Fitting a minibinder to tRNA-specific adenosine deaminase

A protein surface that mixes oily and charged side chains poses two problems at once: a binder has to cover the nonpolar groups without stranding the charges away from water. This site on tRNA-specific adenosine deaminase is such a surface, with a helix bearing tryptophan, leucine, methionine, glutamate and arginine beside a strand and nearby loops.

The target sequence was: MNRISWDDLFMEMARLMARRSTCLRRQVGAVLVKDNRAVASGYNGPPSGMAHCADLGGCLREKLGVPSGERQELCRALHAEQNAILQLAITGLSGTGATLYVTHYPCFTCAKMLAQLGVRRIVYAEGYPDEFAARFLEETGVEICRYVSS

The starting minibinder, 65 residues long, was: YDMDESDMEDQENFMRAFNFIEENWDKFDEDDLDELMELMMEAMQNGFDEEDWDELWEELEEILS

In silico complex, binder last:
Amino acid sequence: MNRISWDDLFMEMARLMARRSTCLRRQVGAVLVKDNRAVASGYNGPPSGMAHCADLGGCLREKLGVPSGERQELCRALHAEQNAILQLAITGLSGTGATLYVTHYPCFTCAKMLAQLGVRRIVYAEGYPDEFAARFLEETGVEICRYVSS
Amino acid sequence: YDMDESDMEDQENFMRAFNFIEENWDKFDEDDLDELMELMMEAMQNGFDEEDWDELWEELEEILS
């Protein structure tokens, strides 16, 4: 690797953030960047100070016998993108015009929040485009592209 | 926030630190990792000069002691 890009740097930070997640199904990390400076970050997990699924002996939905993919409203965890957005509110910083680096393609709910925040560009590493999110991001003019390492 | 040649050197320094943390991930406890992620976020928000990098590496060595 002869040259390190800003995309390389911020995506690696997102990957490190993802490793902090204790979610048993998928570890996701996100970093919001403006003018090549990080302004917020997050990983998927419950609100600060609450017990993680691993500490409780497993996923709540699994403990209740809910089939995989159902009743996601029972999950305590916020998405990495959501936690990053909320960090802006906590710290009083603006995300308008930011680029989001996220380890996995955002779901439609997160895409709506990111567009409303004023994010200009989304760079994701893994996952397949969500059809509804992709169409929505195109309609709002938010650029989304797959990360390509230098 | 200027994008100049010093930004390219900073990128290399950040990636070196990230790689070190990843290679030694299992040696850090939860509190160490929280502190490191916070420190790296501060560095990416404000930037580091040479003295800041020296202090970072000293801290990394202390955590792994």
């Amino acid at each position: 690797m002869n040259r390190i890009s800003w995309d390389d740097l911020f995506m690696e930070m997102a990957r490190l953030m993802a490793r902090r997640s204790t979610c048993l199904r998928r570890q996701v990390g996100a970093v919001l960047v403006k003018d090549n400076r990080a302004v917020a970050s997050g990983y998927n997990g419950p609100p600060s100070g609450m017990a993680h699924c691993a500490d409780l002996g497993g996923c709540l939905r699994e403990k209740l016998g809910v089939p995989s993919g159902e009743r996601q409203e029972l999950c305590r965890a916020l998405h990495a993108e959501q936690n990053a957005i909320l960090q802006l509110a906590i710290t009083g910083l603006s995300g308008t015009g930011a680029t989001l680096y996220v380890t996995h393609y955002p779901c439609f709910t997160c895409a709506k929040m990111l567009a409303q925040l004023g994010v200009r560009r989304i760079v994701y590493a893994e996952g397949y485009p969500d059809e509804f999110a992709a169409r929505f991001l195109e309609e709002t003019g938010v650029e989304i592209c797959r990360y390509v390492s230098s | 926030y200027d994008m100049d040649e010093s930004d390219m050197e900073d990128q290399e320094n950040f990636m070196r630190a990230f790689n070190f943390i990843e290679e030694n991930w299992d040696k850090f406890d939860e509190d160490d990792l929280d502190e490191l992620m916070e420190l790296m976020m501060e560095a990416m928000q404000n930037g580091f000069d040479e003295e800041d990098w020296d202090e970072l590496w000293e801290e990394l060595e202390e955590i792994l002691s």

All structures here were computed, and every outcome is a predicted change in binding rather than a measurement.

The binder met the target with two helices. The first lay along the target from Ile4 to Arg20, and the second reached from target Arg20 to the strand around Ala38. Each design made one substitution in the baseline, meaning the best design so far, which at first was the starting sequence.

Glu12Met, in the binder's first helix, sharply decreased predicted affinity. Binder Glu12 had only grazed target Ile4, yet with methionine there the binder could not be placed reliably on the target. So faint a contact does not explain so large a loss.

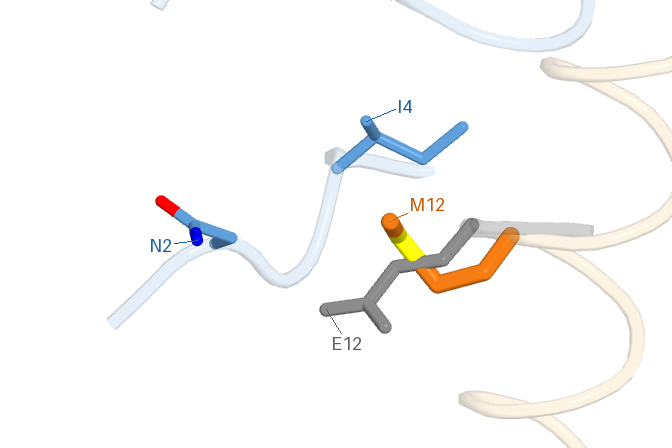
Binder Glu12Met near target Asn2 and Ile4, with the old side chain in gray, the new one in orange and target residues in blue. Each close-up shows one of several predicted models, with close polar atoms joined by dashes; the text follows the consensus of the predictions, so the two can differ.

Glu30Met, in the second helix, was predicted to impair binding severely. The glutamate had formed a salt bridge with target Arg20, along with a hydrogen bond involving the backbone. The variant had no dependable modelled position, plausibly because methionine offers no comparable polar group to an arginine.

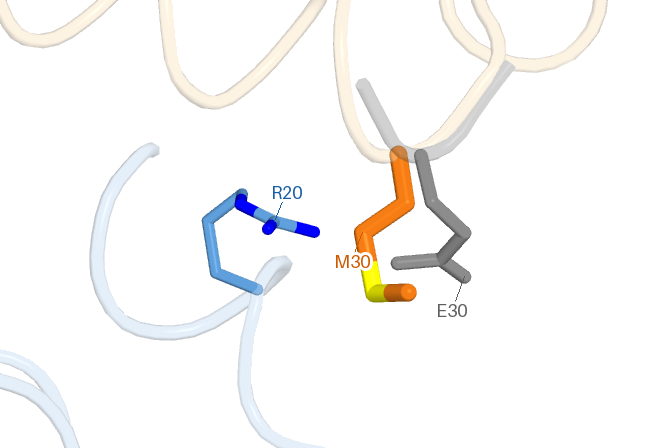
Binder Glu30Met beside target Arg20.

The Asp34Leu design underperformed the baseline in silico by a wide margin. Binder Asp34, one helical turn from Glu30, had also made a salt bridge with target Arg20, and the complex became uncertain without it. Leucine branches much as aspartate does but cannot pair with a charge, which suggests that the polar chemistry mattered.

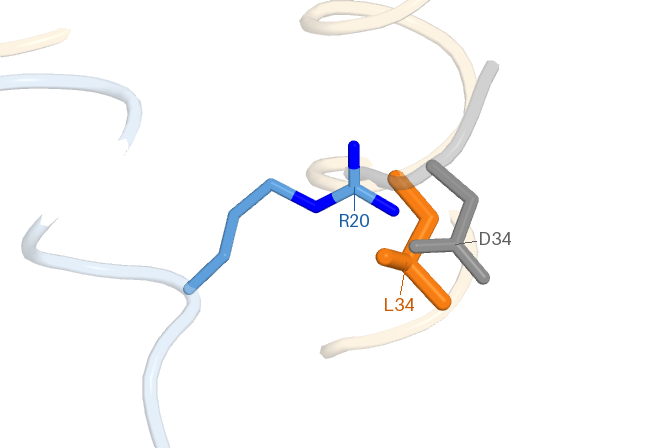
Binder Asp34Leu beside target Arg20.

With Phe18Tyr, in the first helix, predicted affinity decreased. The phenylalanine ring had rested against target Leu9, Glu12, Met13 and Leu16, whereas the tyrosine variant gave no trustworthy arrangement. The added hydroxyl may have been hard to accommodate on this mostly nonpolar patch, since burying such a group takes both room and a hydrogen-bonding partner.

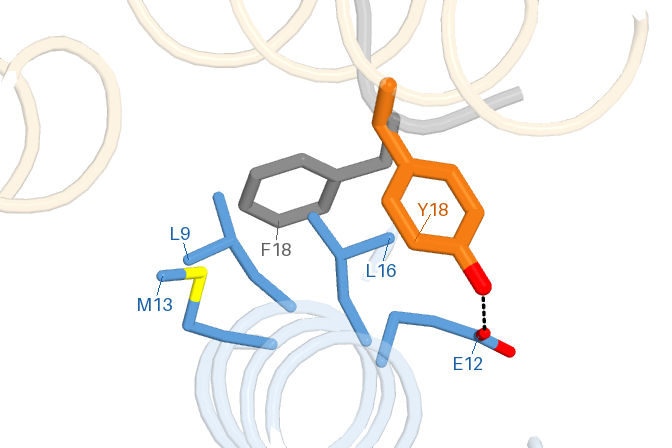
Binder Phe18Tyr among target Leu9, Glu12, Met13 and Leu16.

Trp25Gln brought a large decrease in predicted affinity. From the far end of the first helix, the tryptophan had covered target Leu16, Arg19 and Arg20. Its broad ring can lie against both a leucine and the long side chains of arginines. Glutamine probably could not replace that surface, although the variant's placement was too uncertain to show its contacts.

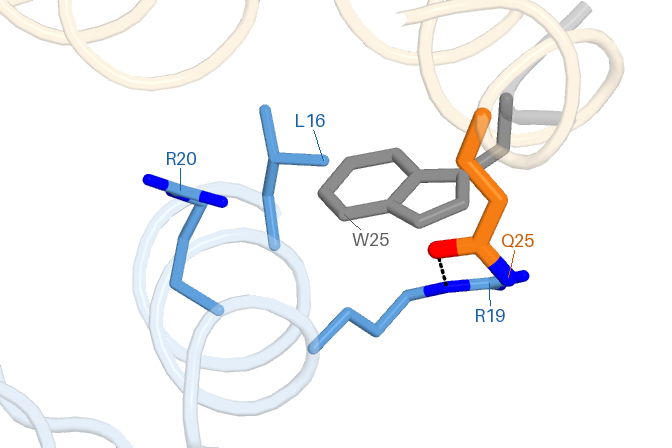
Binder Trp25Gln with target Leu16, Arg19 and Arg20.

Glu22Gln, also in the first helix, underperformed in silico. Binder Glu22 had sat near the like charge of target Glu12 while forming a salt bridge with target Arg19. Glutamine instead hydrogen-bonded to target Glu12 and touched Leu16. Relieving a repulsion can look attractive, but here the negative charge near Arg19 seems to have been worth more.

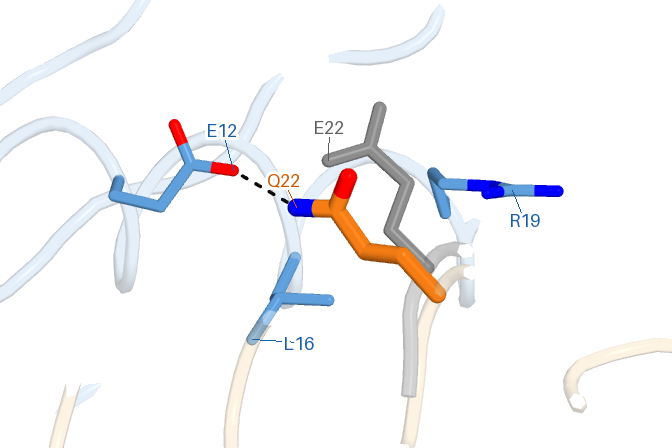
Binder Glu22Gln with target Glu12, Leu16 and Arg19.

Phe18Val left predicted affinity about the same. Of the target residues that the ring had reached, valine retained only Leu16. Target Met13 also gained a contact with binder Phe14 and lost one with binder Met41. The aromatic ring thus appeared dispensable, perhaps because the surrounding packing adjusted. The starting sequence remained the baseline.

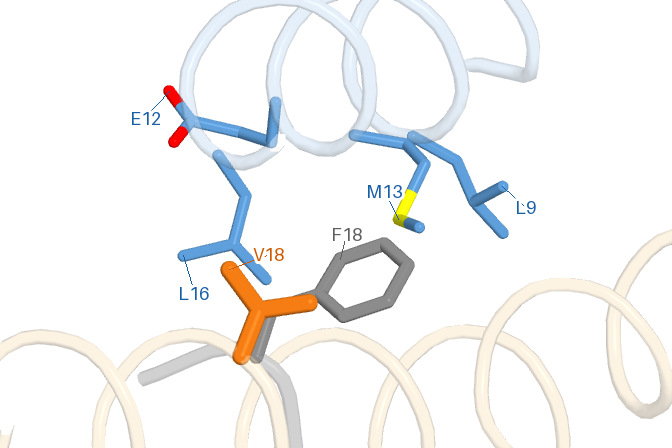
Binder Phe18Val among target Leu9, Glu12, Met13 and Leu16.

Phe18Ile outperformed the baseline in silico and was carried forward. Isoleucine gave up the ring's contact with target Leu9 but kept Glu12, Met13 and Leu16, and binder Ile21 now met target Leu16 as well. Taken with tyrosine and valine, this suggests a preference for a medium-sized nonpolar side chain, with more reach than valine and less bulk than a ring.

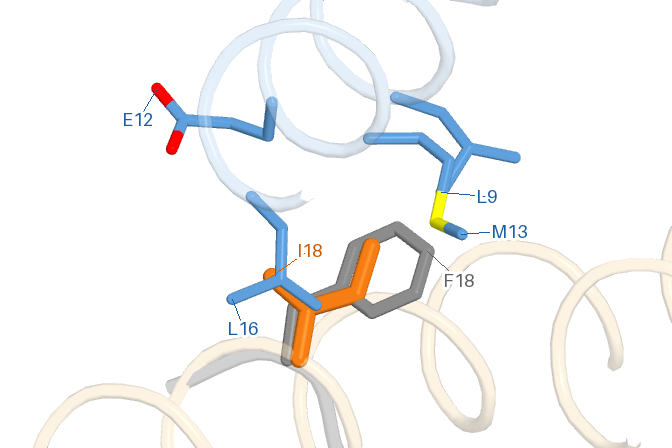
Binder Phe18Ile among target Leu9, Glu12, Met13 and Leu16.

Gly47Arg, in the loop after the second helix, increased predicted affinity and joined Phe18Ile in the baseline. Glycine had only brushed target Arg37. Arginine lay against target Trp6 and hydrogen-bonded to the backbone of Asn36. Elsewhere, binder Phe14 gained contact with target Trp6, and binder Glu30 regained its backbone hydrogen bond with target Arg20. These additions apparently outweighed the cost of placing a positive charge near target Arg37.

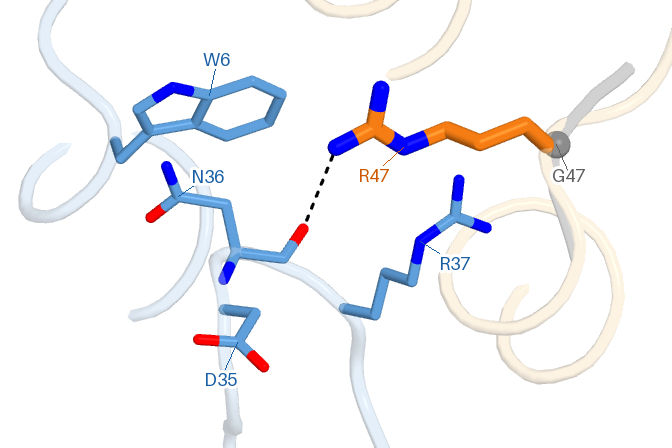
Binder Gly47Arg with target Trp6, Asp35, Asn36 and Arg37.

Asp26Glu made no appreciable difference to predicted binding and was not kept. Neither side chain at this first-helix position held a lasting contact with the target, so a neutral result was reasonable for a swap that preserved charge. Farther away, binder Gln11 picked up target Leu9, while binder Met3 lost target Trp6.

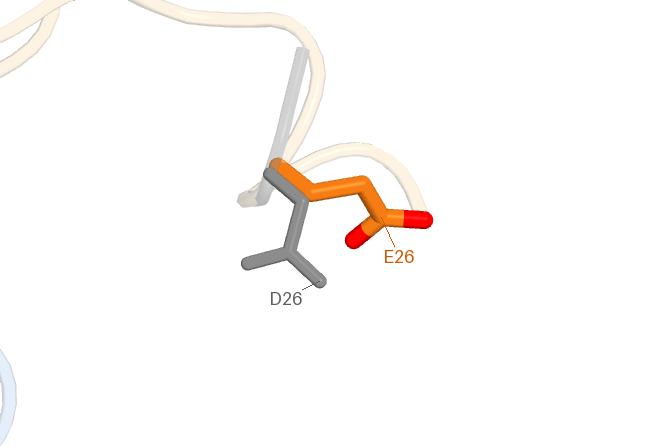
Binder Asp26Glu, with no target residue near enough to be drawn.

Leu33Asp, in the second helix, was predicted to impair binding greatly. Leucine had leaned against target Arg20, and the aspartate variant could not be positioned with any certainty. An acid near an arginine might seem a natural match, but this position probably needed nonpolar bulk. Aspartate also favors helices less than leucine does, and it added negative charge beside binder Glu30 and Asp34.

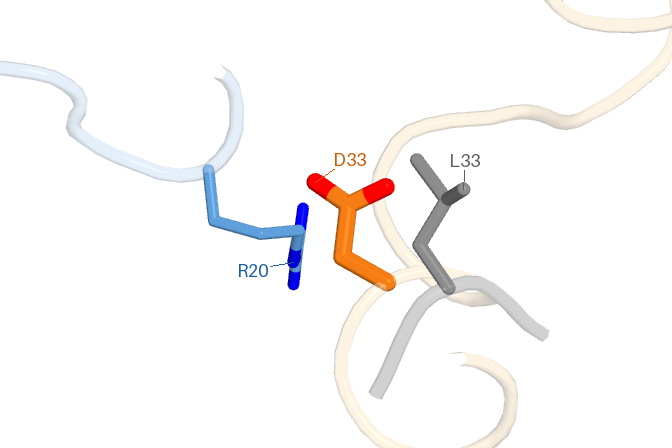
Binder Leu33Asp beside target Arg20, with the variant laid onto the earlier design's pose.

The Glu22Asp design performed on a par with the baseline in silico and was set aside. In this baseline's model, binder Glu22 touched target Leu16 and lay near target Glu12, without its earlier salt bridge. Aspartate kept the Leu16 contact and made both a salt bridge and a backbone hydrogen bond with target Arg19. Binder Gln11 and Met44 gained contacts, while Met3 and Met8 lost some. Since either acid served and glutamine had fared worse, charge seemed more important here than length.

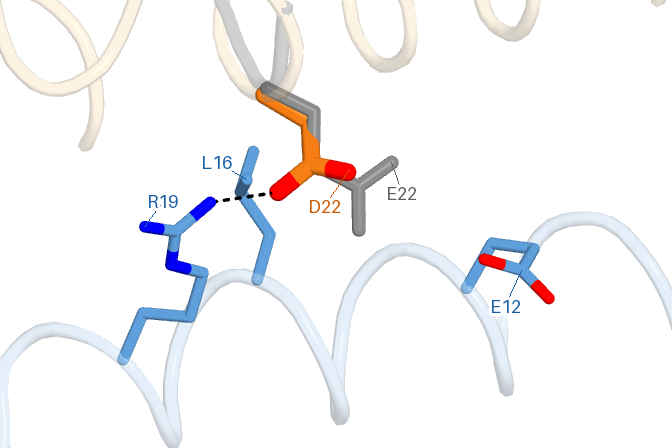
Binder Glu22Asp with target Glu12, Leu16 and Arg19.

Tyr1Met, at the binder's amino terminus, was predicted to improve binding and became part of the baseline. Tyrosine had touched target Trp6, whereas methionine made no persistent contact with the target. The contacts do not account for this gain.

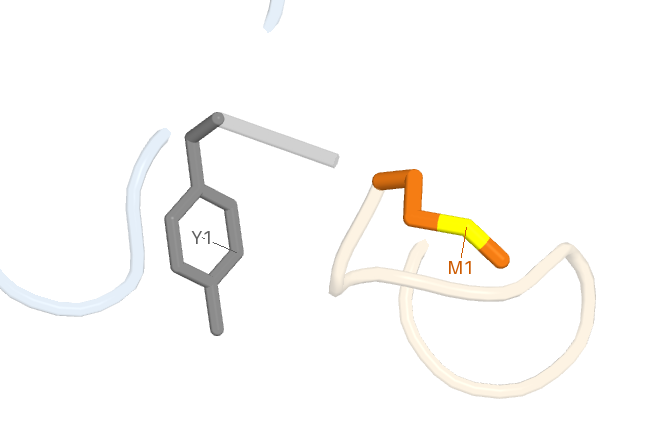
Binder Tyr1Met, with the old binder laid onto the new pose and no target residue near enough to be drawn.

After Glu30Gln, predicted affinity was essentially unchanged, and glutamate stayed. The salt bridge with target Arg20 gave way to a hydrogen bond with the same residue. Set against the large loss with methionine, this suggests that binder position 30 needed to offer the arginine a polar partner, though not necessarily a charged one.

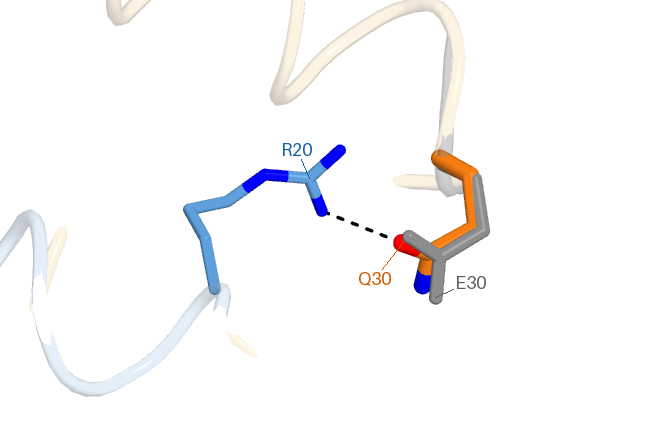
Binder Glu30Gln beside target Arg20.

Met37Leu, in the second helix, strongly underperformed in silico. Methionine had fitted against target Leu16, Met17 and Arg20, and leucine no longer reached Met17. The binder shifted, its Phe14 and Arg47 both lost target Trp6, and its Gln45 lost a backbone hydrogen bond with target Arg37. Methionine is unbranched and flexible, so the shorter, branched leucine may have fitted poorly enough to disturb distant parts of the interface.

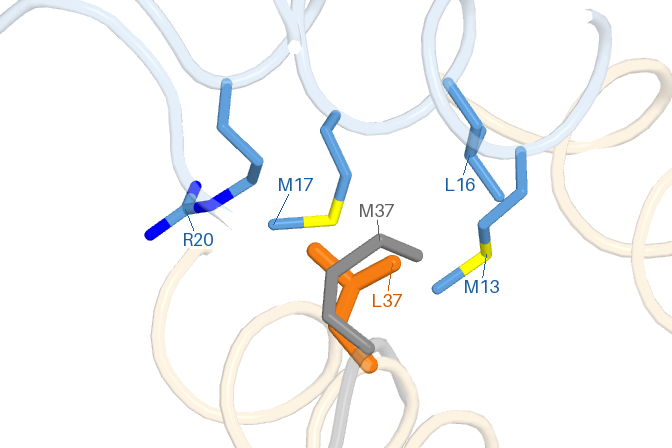
Binder Met37Leu with target Met13, Leu16, Met17 and Arg20.

Gln11Tyr, in the first helix, roughly matched the baseline in predicted affinity and was not adopted. Tyrosine preserved glutamine's contacts with target Ile4 and Trp6 and added Leu9. Binder Met3 gained target Ile4 and Ser5, while binder Met15 lost Ile4. The larger side chain seems to have redistributed the packing without a net benefit.

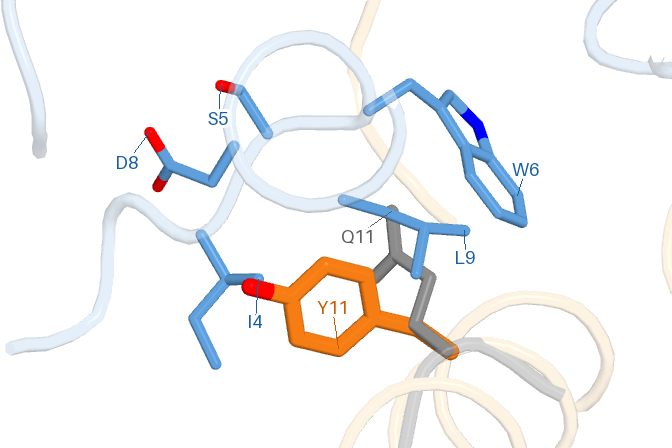
Binder Gln11Tyr with target Ile4, Ser5, Trp6, Asp8 and Leu9.

The best design overall was Tyr1Met/Phe18Ile/Gly47Arg. It far outperformed the starting minibinder in silico, and its interface was predicted with confidence.

Its sequence was: MDMDESDMEDQENFMRAINFIEENWDKFDEDDLDELMELMMEAMQNRFDEEDWDELWEELEEILS

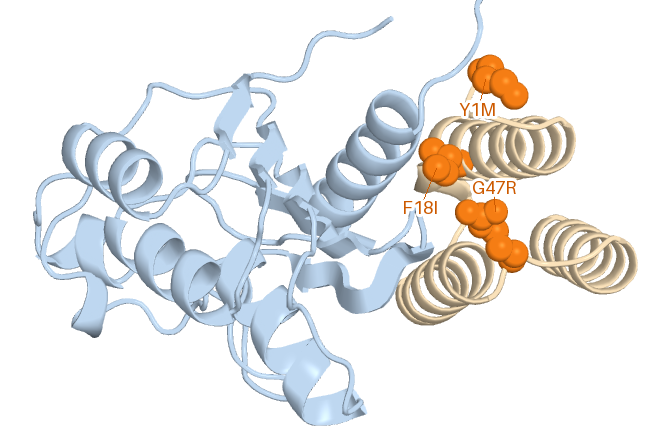
The whole final complex, with the target in pale blue, the binder in pale orange and the side chains that differ from the start as orange spheres.

For this target, the predictions favor a closely fitted nonpolar core. In the final model, binder Phe14, Met15, Ile18, Ile21, Trp25, Met37, Met40, Met41 and Met44 covered the target helix around Leu9, Met13, Leu16 and Met17, while Met44 and Gln45 made backbone hydrogen bonds with the neighboring strand. Among the core positions varied, the preferred side chains were a medium-sized aliphatic one at 18, a broad aromatic one at 25 and a long, flexible one at 37.

Around that core, the predictions favor meeting target Arg20 with a polar group at binder position 30, a nonpolar one at 33 and an acid at 34. They also favor an acid at binder position 22, near target Arg19, and an arginine at 47 that reaches target Trp6 and the Asn36 backbone. Binder positions 11 and 26 tolerated the substitutions tried, while methionine at 1 and glutamate at 12 were preferred for reasons the contacts left unexplained. The binder changes they argue against are adding a hydroxyl to the ring at 18, neutralizing 22, trading the ring at 25 for a small polar group, making 30 or 34 nonpolar, placing an acid at 33, and putting methionine at 12 or leucine at 37.